The binder, an antibody Fv, covered a patch of bacterial metallothionein made up of short strands and their adjoining cysteine-bearing loops. This surface presented exposed backbone along with hydrophobic and charged side chains. All structures and binding effects reported here were computed, not measured.

Target sequence: MQTILKSEITCPACGYKKEENMPTNACQFFYECKDCKIVLKPKEGDCCVYCSYGTVPCPPIQQNKSCC

Starting design: VH: EVQLVESGGGLVQPGGSLRLSCAASGFTIRNYSMNWVRQAPGKGLEWVGEINLIVYPITTHYAESVKGRFTISRDDSKNSLYLQMNSLKTEDTAVYYCARVDLIAIRPGLVLKTFDPWGQGTTVTVSS VL: DIVMTQTPLSLSVTPGQPASISCKSSQSLLRSSGNTDLNWVLQKPGQSPQRLIYEVSKRFSGVPDRFSGSGSGTDFTLKISRVEAEDVGVYYCMQNLENPTFGQGTKLEIK

In silico complex, binder last:
Amino acid sequence: MQTILKSEITCPACGYKKEENMPTNACQFFYECKDCKIVLKPKEGDCCVYCSYGTVPCPPIQQNKSCC
Amino acid sequence: EVQLVESGGGLVQPGGSLRLSCAASGFTIRNYSMNWVRQAPGKGLEWVGEINLIVYPITTHYAESVKGRFTISRDDSKNSLYLQMNSLKTEDTAVYYCARVDLIAIRPGLVLKTFDPWGQGTTVTVSS
Amino acid sequence: DIVMTQTPLSLSVTPGQPASISCKSSQSLLRSSGNTDLNWVLQKPGQSPQRLIYEVSKRFSGVPDRFSGSGSGTDFTLKISRVEAEDVGVYYCMQNLENPTFGQGTKLEIK
């Protein structure tokens, strides 16, 4: 199965939604909301912001790799 | 015991160039966004630019007053931040500080940016 | 850029008396998240700047409770309930909603 590279991230602070192209070889830990500019980090237990707030997990997690 | 120490300041003529260094200790510079802030004699603080690690890919941003003339870089192996200043003007005369971006949790999953620590500053004088 | 305007620019206070510093921004500092990223920074004589208050009113660790911040939107205030000799220096408000900008600074002295 092909790794999905696009995820729609939802800002938990303001609700703004953005489709992003995720890094293919890294778990992105911080994300700056494109609307309210607040900085996100993953929820407890998640390794990347896309796992916490995106529609699709980051590519390393989709591939059963550790990103922590 | 987190510290930043700037160096490389001095006297330079208008149109000249100078390279400032900021050595970090007590933390790994690779893991943090970093900023340069300056203070002209008898004046307040003015943000110069940042190397922003929070976004992907890593980006640099500059104040309009220095854009195209100043370049921020870092060398992770030396745990150091640099400011290359070209085409210097008399209005660039200032004490230059580097500052680390520290992140303050305001609620689960959300952080705000703050500057801590600041270095001691290095003085740049641009004069004929 | 967001312009930050402080008043007064200089303040001379008898020890034990209160001090108040005003900061106004050229536009609202309220994020759509509901947070306001207004900070206060202190530069003591001969020292580099140090952080004091974040998110309008929240003190950093080690900052005495005689310091208090307040305000909303475009109007903000830093108060010191009883000024002590160690409080001398230049106080800056700053915003981090966009590229950081600072007020002109308020120099606090003891008379």

The prefixes H: and L: mark the binder's heavy and light chains, and unprefixed residues belong to the target. Numbering is sequential along each chain and follows no antibody scheme. Each candidate was made from, and compared with, the baseline, meaning the best design up to that point.

## Candidate 1: L:S33E

In CDR-L1, L:S33E put glutamate in place of a serine that rested against A13 and C36. The predicted outcome for engagement of the target was a loss, and serine was kept. The candidate could not be placed reliably on the target, so its contacts were unknown. A longer, charged side chain may have fitted poorly against these loops.

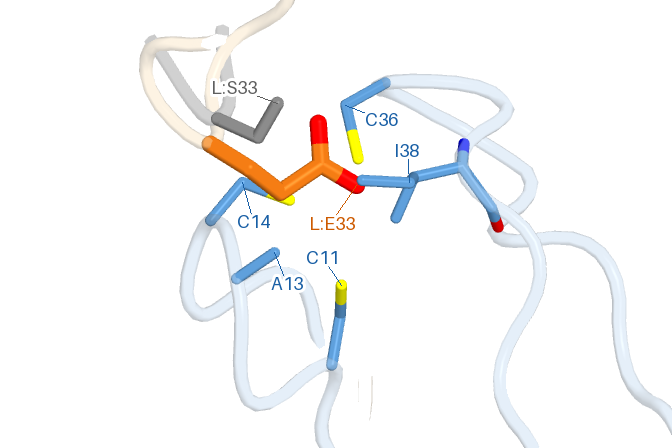
L:S33E is overlaid on the baseline pose near C11, A13, C14, C36 and I38, with the old side chain gray, the new one orange and target residues blue. Dashes in these pictures mark polar contacts in a single prediction; the text goes by what most predictions agree on, which may be fewer bonds.

## Candidate 2: H:K113N

H:K113N replaced a CDR-H3 lysine that formed a salt bridge with E32 and lay against V39. The candidate was predicted to be a worse binder and was set aside. No dependable binding geometry emerged. Asparagine, being short and neutral, presumably supplied neither the charge pairing nor lysine's long aliphatic stem.

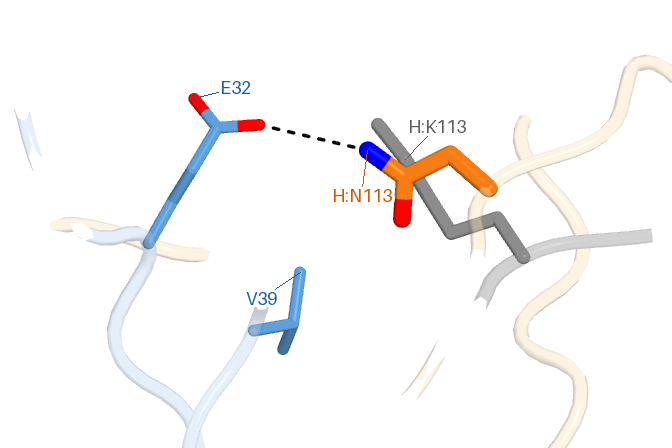
H:K113N is shown with target residues E32 and V39.

## Candidate 3: H:L112W

H:L112W exchanged a CDR-H3 leucine in contact with I38 for tryptophan. The change increased the binder's predicted affinity and entered the baseline. The tryptophan only grazed I38, while L:N35 gained contact with that residue and H:I54 lost contact with F30. The larger ring may have shifted neighboring loops, but the contacts did not clearly explain the gain.

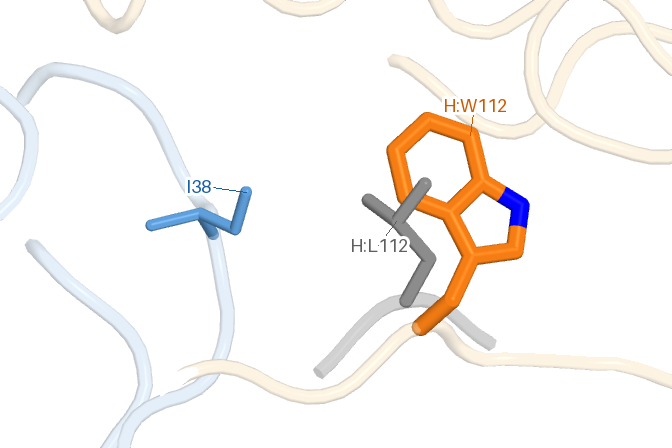
H:L112W is shown beside target residue I38.

## Candidate 4: L:S32F

L:S32F substituted phenylalanine for the CDR-L1 serine that hydrogen-bonded to D35. Checked in silico, it looked like a large downgrade, and the serine stayed. The pose was too uncertain to assign contacts. Phenylalanine has no hydroxyl, and its bulky nonpolar ring was probably a poor neighbor for the aspartate.

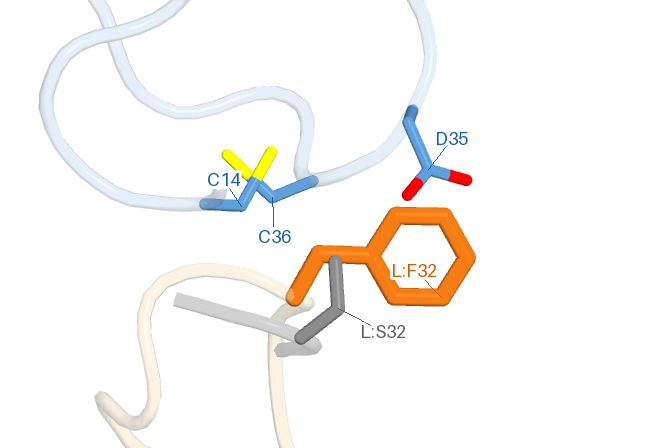
L:S32F is overlaid on the baseline pose near C14, D35 and C36.

## Candidate 5: L:S33M

L:S33M introduced methionine at the serine that touched A13 and C36. With this mutation, the binder was predicted to hold the target far more loosely, and the baseline stood. The complex could not be modelled with confidence. Since both charged glutamate and nonpolar methionine fared worse than serine, limited room was the likeliest shared cause.

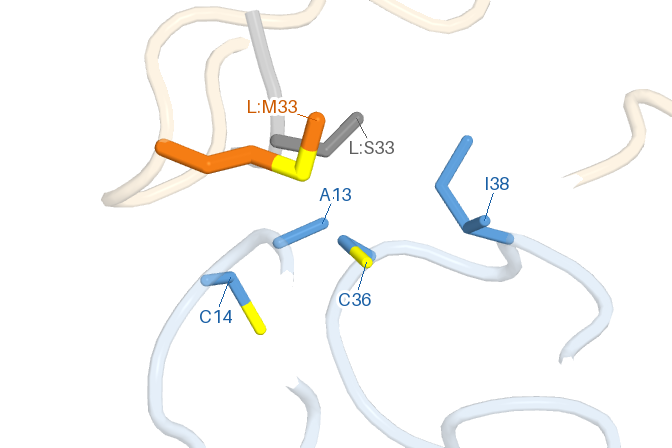
L:S33M is shown with A13, C14, C36 and I38.

## Candidate 6: H:I54F

In CDR-H2, H:I54F replaced an isoleucine that, in the baseline, contacted Y31, E32 and V39. The mutation was predicted to favor complex formation strongly and was carried forward. Phenylalanine kept those contacts, reached F30 and formed a backbone-to-backbone hydrogen bond with E32. Nearby, the H:L53 backbone bonded to Q28, and H:Y56 gained contact with M22. The broad ring probably filled this partly aromatic surface better, seating the whole loop against the strand.

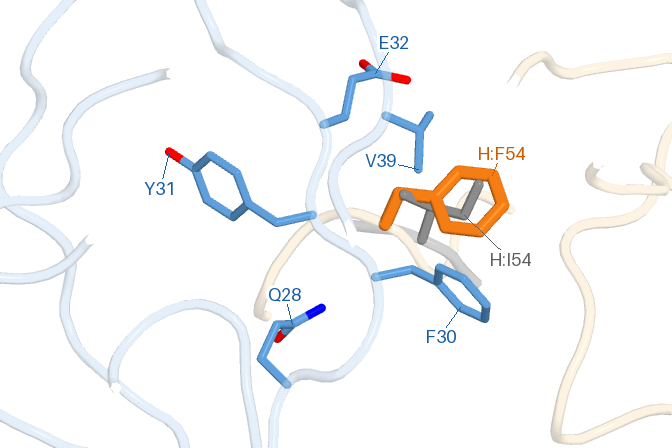
H:I54F is shown with Q28, F30, Y31, E32 and V39.

## Candidate 7: H:N31D

H:N31D converted a CDR-H1 asparagine with no persistent target contact to aspartate. The computed outcome for binding was essentially no change, and the mutation was not adopted. Aspartate also found no lasting partner, suggesting that the position lay too far from the target for the added charge to matter.

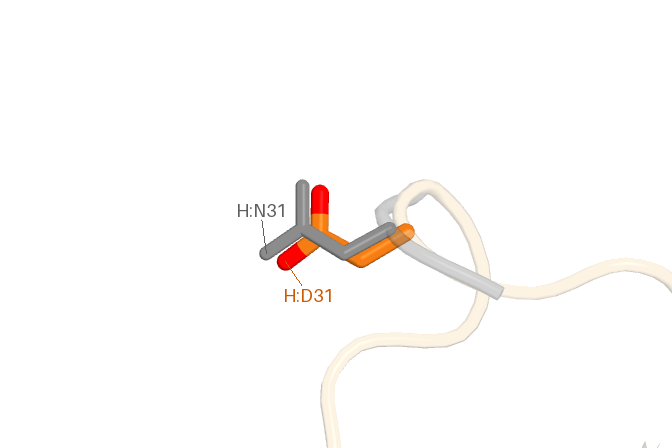
H:N31D is shown with no target residue near enough to be drawn.

## Candidate 8: H:L110F

H:L110F enlarged a CDR-H3 leucine that sat against A13 and I38. The prediction marked this candidate as a poorer binder, so leucine remained. Phenylalanine retained both contacts and added P12 and L40, but L:S33 lost its contact with A13. The ring may have crowded a site shared by the two binder chains, outweighing its wider reach.

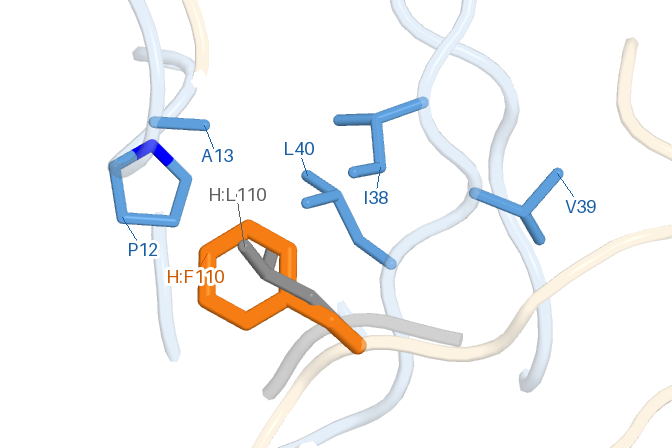
H:L110F is shown with P12, A13, I38, V39 and L40.

## Candidate 9: H:G109W

H:G109W placed tryptophan at a CDR-H3 glycine whose backbone hydrogen-bonded to that of K41. The change decreased the modelled affinity and was dropped. The hydrogen bond survived and the ring touched P12, A13 and L40, so the contacts alone did not account for the loss. The loop may have relied on a backbone conformation that glycine adopts more easily.

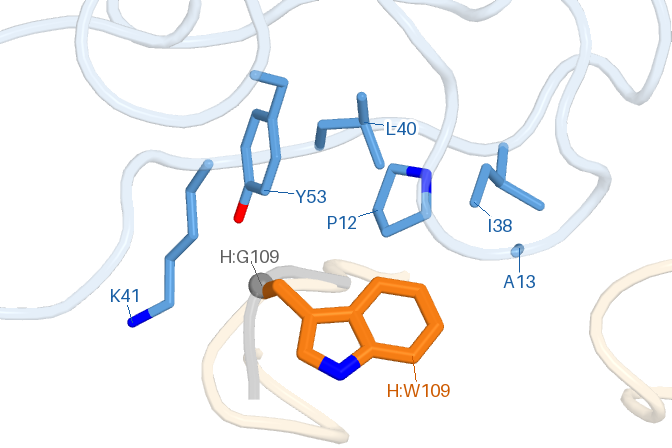
H:G109W is shown with P12, A13, I38, L40, K41 and Y53.

## Candidate 10: H:Y56P

H:Y56P swapped the CDR-H2 tyrosine lying on M22 and P23 for proline. In silico, this appeared to be a major downgrade, and tyrosine was retained. Proline contacted E20 and Y31 instead. Losing the aromatic surface against the methionine and proline of the target probably contributed, as may the new constraint on the binder's backbone.

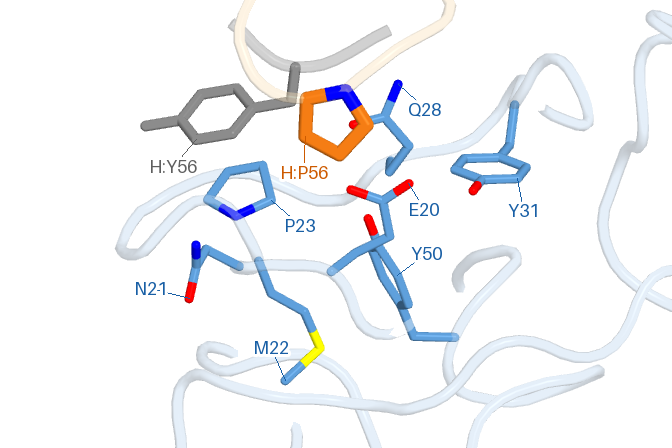
H:Y56P is shown with target residues including E20, M22, P23 and Y31.

## Candidate 11: L:R31E

L:R31E reversed the charge of a CDR-L1 arginine that hydrogen-bonded to the backbone of C36 and K37 and leaned on K37. This candidate was expected to bind much more loosely, leaving the baseline unchanged. Glutamate touched only C36. The H:L53 bond to Q28 was lost, as were the contacts of H:F54 with Y31 and H:V111 with F30. Glutamate cannot donate hydrogen bonds to backbone carbonyls, and nearby D35 may also have repelled it.

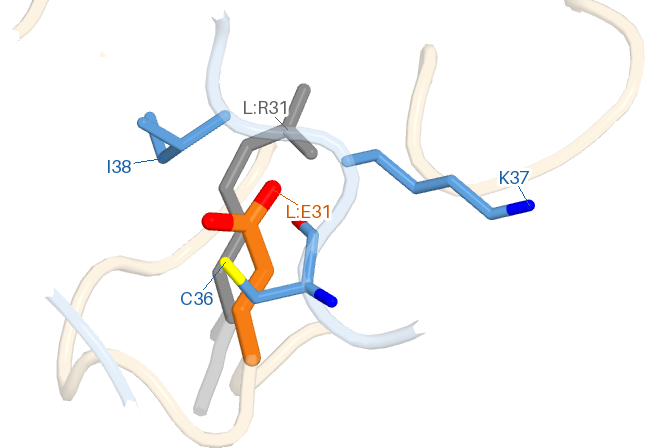
L:R31E is shown with C36, K37 and I38.

## Candidate 12: H:R107I

H:R107I put isoleucine at a CDR-H3 arginine that only brushed A13. The mutation was predicted to disfavor complex formation and was not kept. Isoleucine made no sustained target contact, and the H:L53 bond to Q28 and H:F54 contact with Y31 disappeared. With so little direct contact at stake, the cause was unclear, though loop shape or overall charge may have been involved.

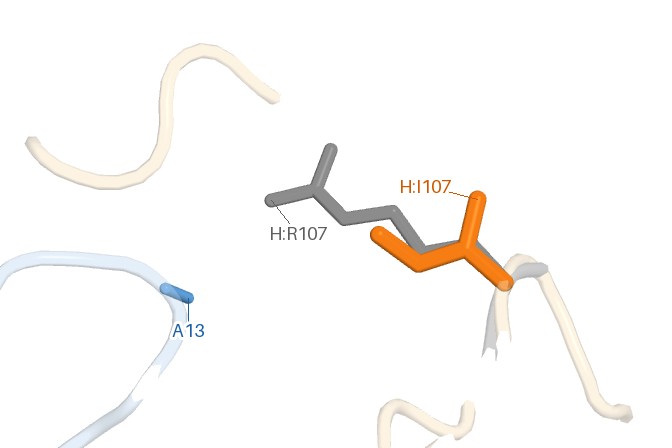
H:R107I is shown near target residue A13.

## Candidate 13: L:R31W

L:R31W substituted tryptophan for the arginine bonded to the backbone of C36 and K37. The predicted outcome for target engagement was a large loss, and arginine stayed. Tryptophan merely skimmed D35 and C36, while H:L53 and H:F54 again parted from Q28 and Y31, respectively. Together with the glutamate result, this suggested that the site suited a flexible, positively charged hydrogen-bond donor, for which bulk was no substitute.

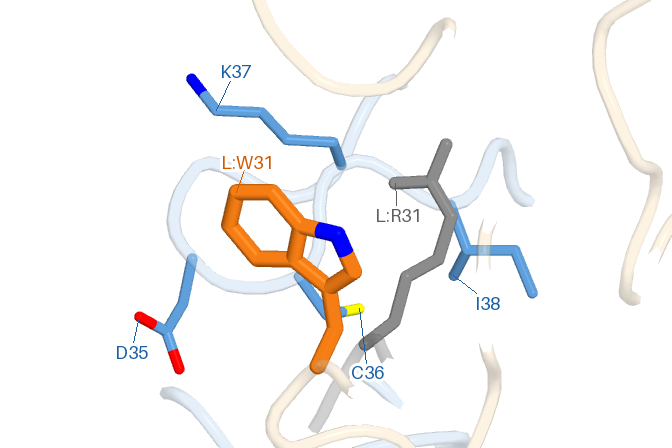
L:R31W is shown with D35, C36, K37 and I38.

## Candidate 14: H:V111Y

H:V111Y replaced a CDR-H3 valine that contacted F30, V39 and K41 and paired with the V39 backbone. The candidate was computed to be a weaker binder and was passed over. Tyrosine preserved the backbone bond and the V39 and K41 contacts, but not that with F30. H:L103 gained contact with V39, whereas H:L53 lost Q28 and H:F54 lost Y31. Compact, β-branched valine probably fitted this strand-like pairing better.

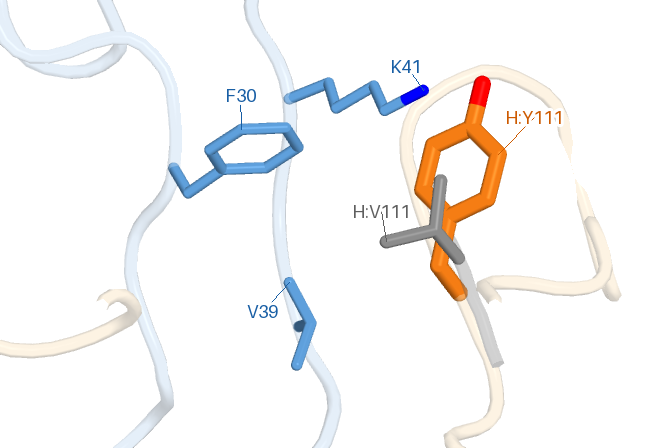
H:V111Y is shown with F30, V39 and K41.

## Candidate 15: L:D37F

L:D37F introduced phenylalanine at a CDR-L1 aspartate that had no stable target contact. The change raised the predicted affinity and joined the baseline. The ring settled against K37 and I38, and H:I106 also reached I38. L:R31 traded its bond to the C36 backbone for a salt bridge with D35 and a bond to that residue's backbone. Covering I38 and the aliphatic stem of K37 probably supplied the benefit. The H:L53 bond to Q28 and H:F54 contact with Y31 were lost here too, so their loss alone was unlikely to explain earlier setbacks.

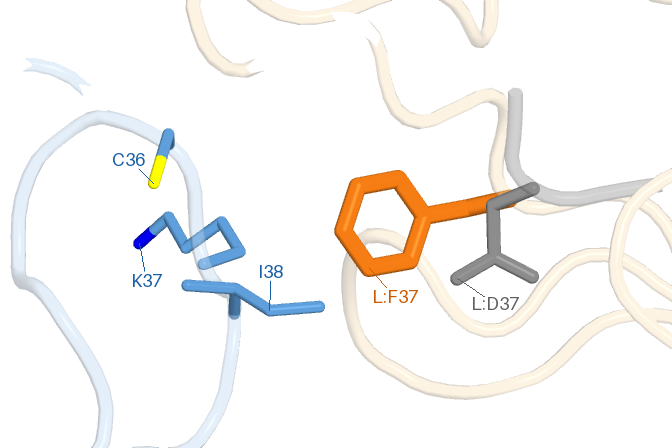
L:D37F is shown with C36, K37 and I38.

## Final design and target preferences

The best design overall carried H:I54F/H:L112W/L:D37F. It was predicted to bind far better than the starting design, and its interface was modelled with confidence.

Final design: VH: EVQLVESGGGLVQPGGSLRLSCAASGFTIRNYSMNWVRQAPGKGLEWVGEINLFVYPITTHYAESVKGRFTISRDDSKNSLYLQMNSLKTEDTAVYYCARVDLIAIRPGLVWKTFDPWGQGTTVTVSS VL: DIVMTQTPLSLSVTPGQPASISCKSSQSLLRSSGNTFLNWVLQKPGQSPQRLIYEVSKRFSGVPDRFSGSGSGTDFTLKISRVEAEDVGVYYCMQNLENPTFGQGTKLEIK

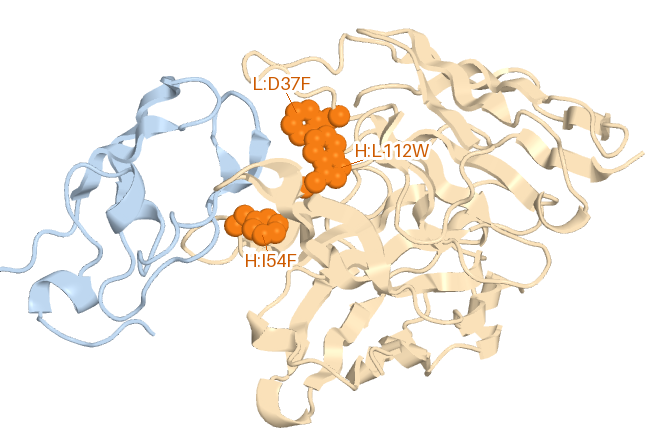
The final complex is shown with the target pale blue, the binder pale orange and the side chains of H:I54F/H:L112W/L:D37F as orange spheres.

The predictions favored a binder that paired its backbone with the target's at E32, V39 and K41 and covered the hydrophobic surface around F30, I38 and V39. Aromatic side chains were preferred at H:F54 against F30 and V39, at H:Y56 against M22 and P23, and at H:W112 and L:F37 around I38. Long, positively charged residues were favored at H:K113, opposite E32, and at L:R31, opposite D35 and the adjoining backbone. Arginine was also preferred to isoleucine at H:R107, despite little direct contact.

Elsewhere, the predictions favored the smaller of the side chains tried: L:S32 and L:S33 beside the cysteine-bearing loops, and H:G109, H:L110 and H:V111 along the paired strand. They argued against adding bulk at these positions, even where it added contacts, and against removing the positive charges or replacing H:Y56 with proline.